# Mutating a nanobody against a Bacillus DUF5082 domain-containing protein

Target, a DUF5082 domain-containing protein from Bacillus: MDFGHKIKLARNGISHELKYVEEKMSRLEKARQDIQKEQQISAGEIDQIMKPELGIHWTGERAEDFFDECDSAHTAMYHVVHDEYEGYMHSIQVQLMTLKAEKAGLLFEQQAVMSAQELLEKGEAAVHLLEHKVEQFRKWIF

Starting nanobody (both chains are numbered sequentially): DVQLQESGGGLVQAGGSLRLSCAASGSTSDLYREGWWRQAPGKEREFVARIVFPLYEFLADSVKGRFTISIDSAENTLALQMNRLKPEDTAVYYCFAKGDGYYWGQGTQVTVSS

This is the structural model for those sequences.
């Protein structure tokens, strides 16, 4: 296997890895946005369910107890929905941070491999600079 | 269809040295990245070093200046030279390779006593 073939193999492999990482990041960002929209819709639905309309003449201790229980139920449902969706969005954000770090590493590798490719393409002067590495590689095979 | 086997782990005193080796067999001609990860008890697996064939070596900041990665072409092996070892280097060390997929070794224990 020659030196130029290994550079081409690395370049193509890293490019494929970058495309995969970028596609996964895009899908996760869309998922985060969709979850945020669903959180807003669900909060609005909970508000509508927990706003019973009572006549202006319904008063007294039992009316006050009913309103207190509705407020408590509304608060509990709001916290369950809000905390669950925040948990999903937090998990996605952690994965996005991991993928951003992976992408940065792949971009650095890509620059390194493209620099090696440019040296190979610049002719005999670049071959002399790379010859030490190629001979070390051949010695590693032997 | 790439198989990786680590060797060279063991017990060493702080300040000492160890050399890990990773023998690769099977369809190794398609590999373009080889390296080492480690996992300490109760911690996430962490990157140590890799070589992107043929030119570039990358090391974690925590091991720069102490560890060296190399390929021994005579034996078709990847090596990790670990110098000035510290107790926090104690971990299972895993060899890995990338070609069409990721390949992992079984791991070798490195224990650094104070």
């Amino acid at each position: 296997m020659d030196f130029g073939h290994k550079i081409k193999l690395a370049r193509n492999g890293i490019s494929h890895e970058l495309k995969y990482v970028e596609e996964k990041m895009s899908r996760l960002e869309k998922a985060r946005q969709d979850i945020q929209k669903e959180q807003q819709i669900s909060a609005g639905e909970i508000d509508q369910i927990m706003k019973p309309e009572l006549g202006i003449h319904w008063t007294g201790e039992r009316a006050e107890d009913f309103f207190d229980e509705c407020d408590s139920a509304h608060t509990a449902m709001y916290h369950v929905v809000h905390d669950e969706y925040e948990g999903y969005m937090h998990s996605i954000q952690v994965q996005l941070m991991t993928l951003k770090a992976e992408k940065a590493g792949l971009l650095f590798e890509q620059q390194a491999v493209m620099s090696a490719q440019e040296l190979l393409e610049k002719g005999e002067a670049a071959v002399h600079l790379l010859e030490h590495k190629v001979e070390q590689f051949r010695k590693w095979i032997f | 269809d790439v198989q990786l086997q680590e060797s060279g782990g063991g017990l060493v005193q702080a300040g000492g040295s160890l050399r890990l080796s990773c023998a690769a067999s099977g369809s190794t001609s398609d590999l373009y990245r080889e390296g080492w990860w480690r996992q300490a008890p109760g911690k996430e697996r962490e990157f140590v070093a890799r070589i992107v064939f043929p030119l570039y070596e990358f090391l974690a900041d925590s091991v720069k200046g102490r560890f060296t990665i190399s390929i021994d072409s005579a034996e078709n092996t990847l090596a990790l030279q670990m110098n000035r070892l510290k107790p926090e280097d104690t971990a299972v060390y895993y060899c890995f390779a990338k070609g069409d997929g990721y390949y992992w070794g079984q791991g070798t224990q490195v224990t650094v006593s104070s």

All structures and outcomes here were computed, and none was measured in an experiment.

## 1. P54→G

The nanobody's P54, in CDR2, rested against target F3. Replacing it with glycine was expected to help, and this mutant became the best design so far.

G54 made no lasting contact, but the nanobody shifted. Its F53 picked up target A10 and V113, and its D30 reached target L9. In exchange, nanobody Y32 lost target G13 and its hydrogen bond to E17, and nanobody R50 stopped packing against target E109. Removing the rigid proline may have let the loop seat F53 better on the nonpolar helix surface.

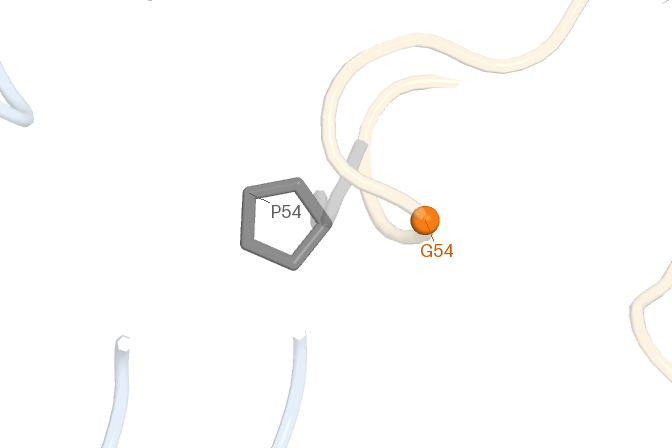
P54→G, with the old binder overlaid on the new pose and no target residue near enough to draw; close-ups show old side chains in gray, new ones in orange and target residues in blue. Throughout, dashed lines are the polar contacts of just the one model drawn; only those that persist from model to model count as bonds in the text.

## 2. L55→I and Y102→R

In the best design so far, CDR2's L55 lay against target K133, and CDR3's Y102 hydrogen-bonded to target E17. The pair of mutations was expected to make little difference and was not kept.

The pose moved, I55 had no consistent partner, and R102 only grazed E17. Arginine might seem a natural match for glutamate, but no salt bridge appeared.

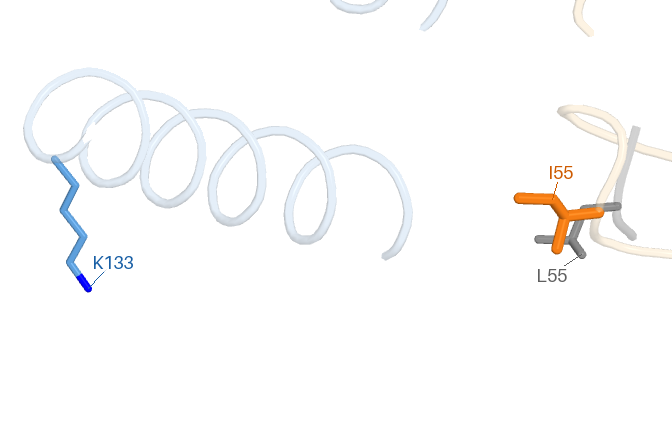
L55→I beside target K133.

## 3. Y32→F and E34→D

Both positions are in CDR1, where Y32 packed against target A10 and E34 against target W140. This mutant was expected to hurt badly and was dropped.

It could not be placed reliably on the target. One mutation removed a hydroxyl and the other shortened an acidic side chain. Both look conservative, and either or both could have been responsible.

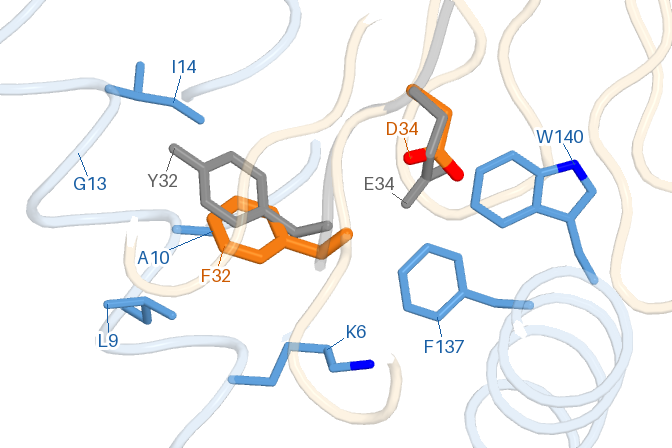
Y32→F and E34→D overlaid on the earlier pose, near target residues including A10 and W140.

## 4. L31→K

L31 in CDR1 hydrogen-bonded to target K6 through its backbone. Lysine here was expected to hurt a great deal, so leucine stayed.

No dependable pose emerged. Lysine has the same backbone groups, so the hydrogen bond alone doesn't explain this. Possibly the positive charge sat poorly near K6, or the leucine helped shape the loop.

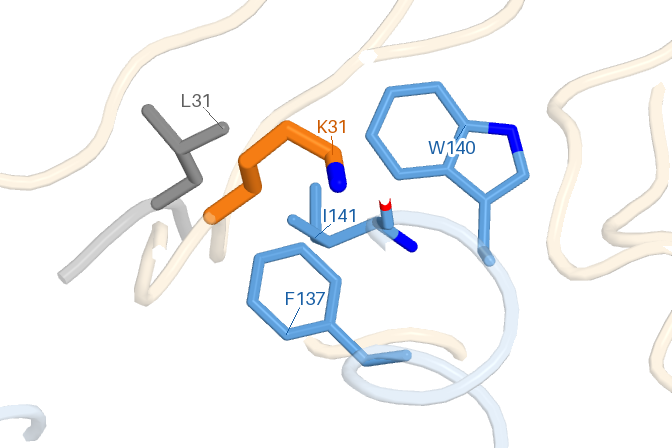
L31→K overlaid on the earlier pose, with target F137, W140 and I141.

## 5. L55→T and K98→Q

CDR2's L55 touched target K133, while CDR3's K98 just brushed target E17. Together the mutations were expected to hurt, and neither was carried forward.

The binding mode became uncertain. Mutant 2 had lost the K133 contact without an overall penalty, so that contact was probably not the issue. A more polar residue at 55 or the loss of a positive charge near E17 may have mattered, but the two were not tested separately.

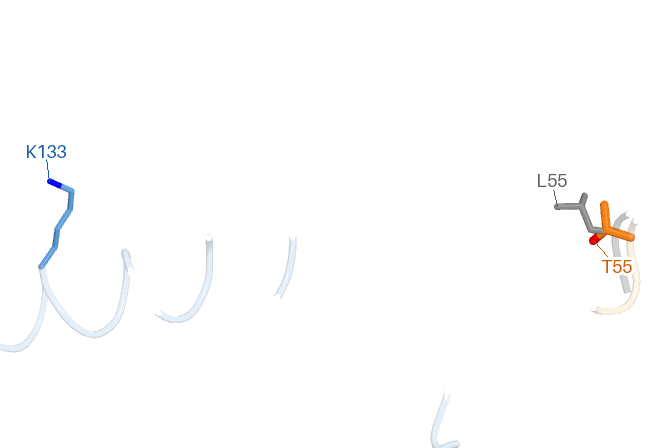
L55→T next to target K133.

## 6. F53→Q

F53 in CDR2 packed against target A10 and V113, which lie on separate helices. The switch to glutamine was expected to hurt severely, and phenylalanine was retained.

The prediction gave no convincing placement. Alanine and valine side chains offer an amide no hydrogen-bonding partners, so this patch probably needs a large nonpolar group to cover it.

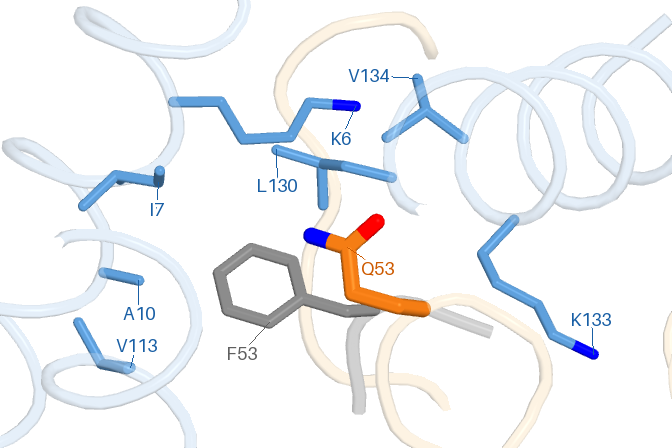
F53→Q overlaid on the earlier pose, among target residues including K6, I7, A10 and V113.

## 7. F58→R

CDR2's F58 lay against target F108 and E109. Arginine was expected neither to help nor to hurt, leaving the best design so far unchanged.

In a shifted pose, R58 packed against target G105 and formed no salt bridge with E109. Nanobody R50 regained its packing on E109 and F53 reached target A116, while L55 left K133. These changes may have balanced out, and a ring at 58 seemed dispensable.

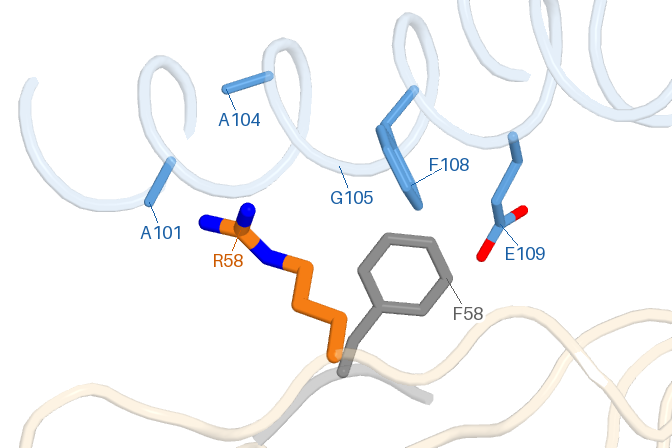
F58→R with target A101, A104, G105, F108 and E109.

## 8. Y32→R

This mutation changed only Y32, the CDR1 residue resting on target A10. It was expected to hurt substantially and was discarded.

The mutant had no well-defined position on the target. Although the acidic E17 is nearby, a flexible, charged side chain was probably a poor substitute for a flat ring against alanine.

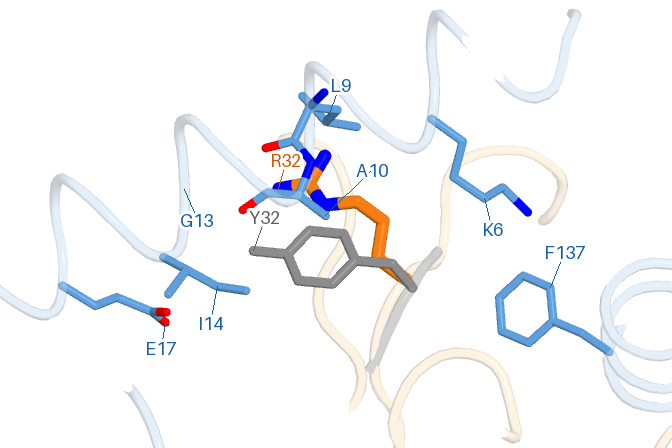
Y32→R overlaid on the earlier pose, near target residues including L9, A10, G13 and E17.

## 9. F58→H

Histidine replaced the CDR2 phenylalanine that contacted target F108 and E109. The expected effect was about neutral, so F58 remained.

H58 kept F108 but let go of E109, against which nanobody R33 and R50 now packed. Nanobody F53 also gained target F3. As with arginine, position 58 appeared to tolerate polarity, perhaps because its neighbors could compensate.

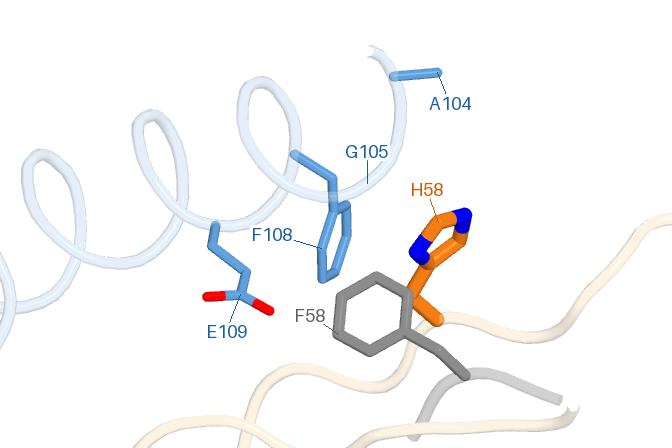
F58→H alongside target A104, G105, F108 and E109.

## 10. Y56→R

Y56 in CDR2 covered target F108 and A112. An arginine in its place was expected to hurt sharply and was not adopted.

No trustworthy pose was found. F108 and A112 sit one helical turn apart and form a nonpolar patch, which likely suits an aromatic ring much better than a charged group.

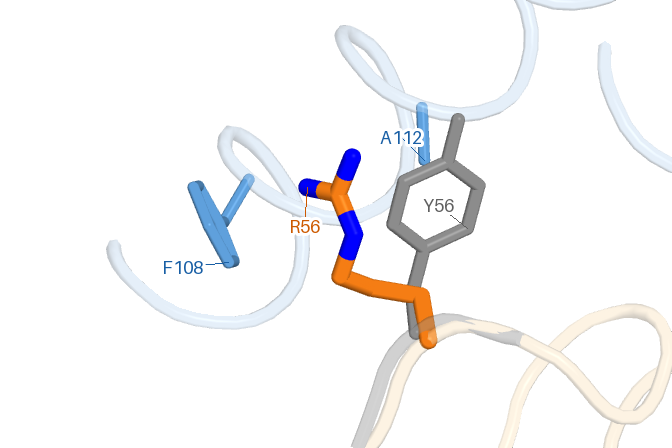
Y56→R facing target F108 and A112.

## 11. Y32→Q

Here CDR1's Y32, which packed on target A10, became glutamine. This was expected to hurt heavily, and tyrosine stayed.

The nanobody's placement was unresolved. Glutamine is neutral, so charge alone was unlikely to explain the arginine result. Both single mutations removed the ring, suggesting that it matters. Mutant 3 kept a ring and also fared badly, but it carried E34→D too, so the role of the hydroxyl remained open.

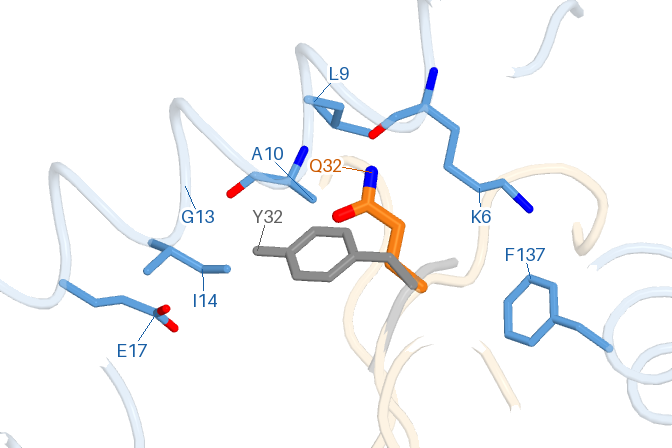
Y32→Q overlaid on the earlier pose, near target residues including L9, A10, G13 and E17.

## 12. L31→Q and Y56→Q

CDR1's L31 made a backbone hydrogen bond to target K6, and CDR2's Y56 sat on target F108 and A112. The double mutant was expected to hurt greatly and was set aside.

It yielded no reliable complex. Each position had already fared badly with a charged residue, so losing nonpolar bulk is a plausible common cause, though the blame here could not be divided.

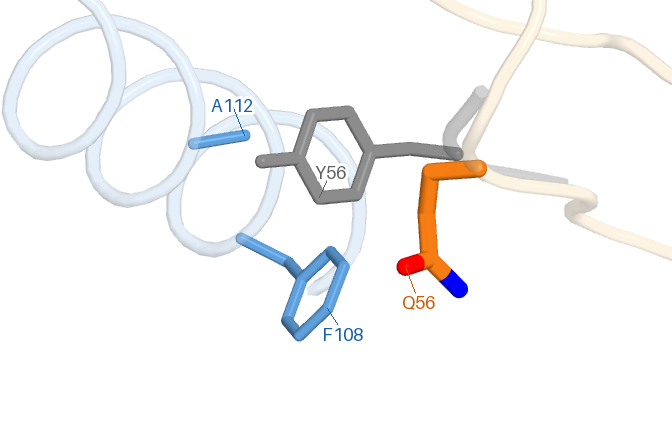
Y56→Q overlaid on the earlier pose, with target F108 and A112.

## 13. D100→T

D100 in CDR3 made only glancing contact with target L9. Threonine was expected to change little and was not kept.

T100 touched L9 just as lightly. The position probably lay too far toward the rim of the interface for its charge to count.

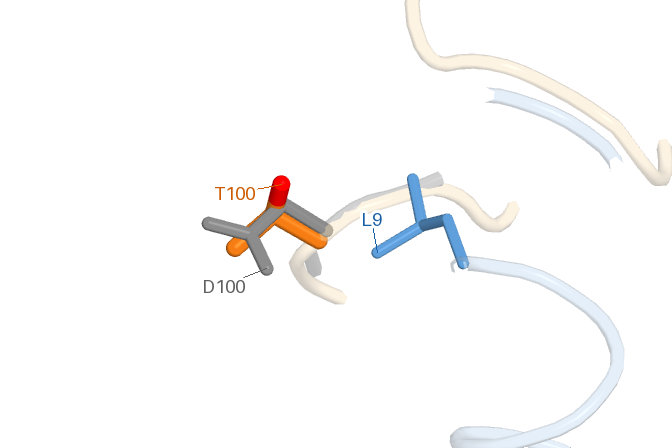
D100→T near target L9.

## 14. V52→L

CDR2's V52 packed against target E109. Lengthening it to leucine was expected to help, making this mutant the best design so far, with G54 and L52.

L52 still packed against E109, and nanobody R50 now did too. Glutamate has a nonpolar stem below its charged tip. The extra carbon may have filled the space beside that stem more snugly and helped position it against R50.

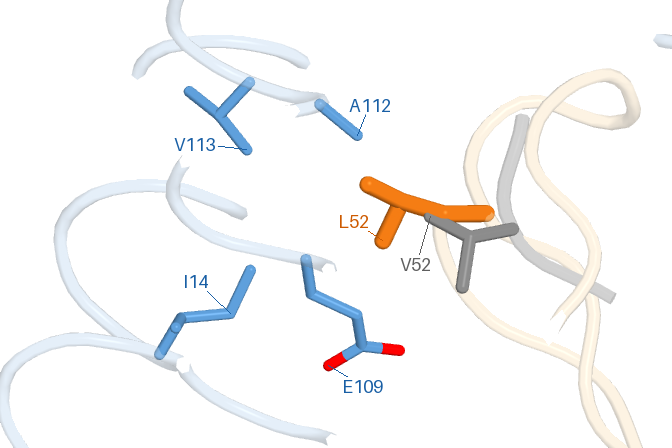
V52→L with target I14, E109, A112 and V113.

## 15. Y56→F and F58→V

In the best design so far, CDR2's Y56 contacted target F108 and A112, and F58 now contacted target G105 and F108. This combination was expected to help, and both mutations were kept.

The pose shifted. F56 held the same two partners, while V58 touched G105, F108 and E109. Nanobody T28, I71 and N76 lost their contacts with target I141, W140 and K139, respectively, near the C-terminus. Keeping the ring at 56 while trimming 58 may have improved the fit along the helix, but neither mutation could be credited alone.

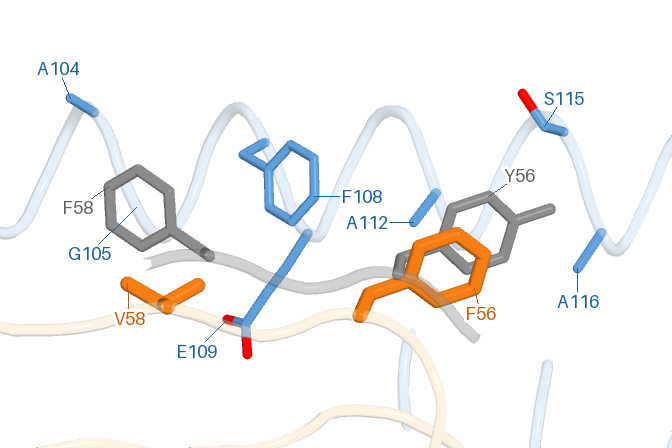
Y56→F and F58→V along the target helix, including G105, F108, E109 and A112.

## What this target wants from a binder

Mutant 15 was the best design overall, carrying P54→G, V52→L, Y56→F and F58→V. Its predicted binding was much better than that of the starting nanobody, though the modelled interface was only moderately certain.

Final nanobody: DVQLQESGGGLVQAGGSLRLSCAASGSTSDLYREGWWRQAPGKEREFVARILFGLFEVLADSVKGRFTISIDSAENTLALQMNRLKPEDTAVYYCFAKGDGYYWGQGTQVTVSS

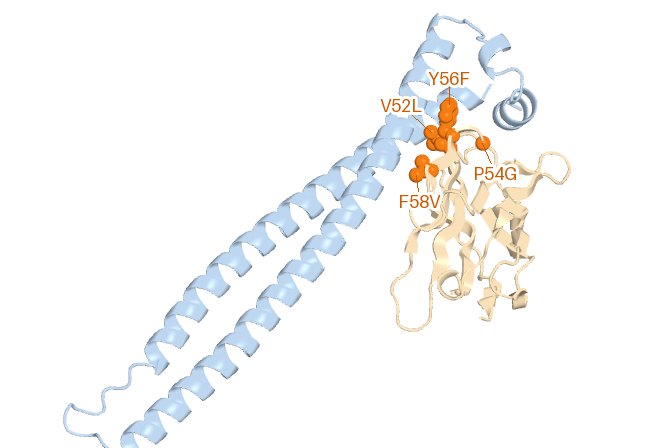
The final complex, with the target in pale blue, the binder in pale orange and side chains that differ from the start as orange spheres.

The predictions favor aromatic rings on the nonpolar faces of the target's helices. In the final model, nanobody F53 covered target F3, K6, I7, A10 and V113, F56 covered F108 and A112, and Y32 lay on L9 and A10. Around these, the predictions favor leucine at nanobody position 52 against target E109, glycine at 54, and keeping L31, whose backbone bonded to target K6. Position 58 was more forgiving, accepting arginine, histidine and, together with F56, valine.

The target's acidic residues had polar partners. Nanobody R33 formed salt bridges with E17 and E109, R50 formed another with E109, and Y102 hydrogen-bonded to E17. Neither arginine was mutated, so their importance is inferred from the structure alone, and adding arginine at 58 or 102 brought no predicted gain in the mutants tried.

The predictions argue against putting glutamine or a positive charge in place of the nanobody's hydrophobic residues at 31, 32, 53 and 56. Every mutant that did so was expected to hurt badly.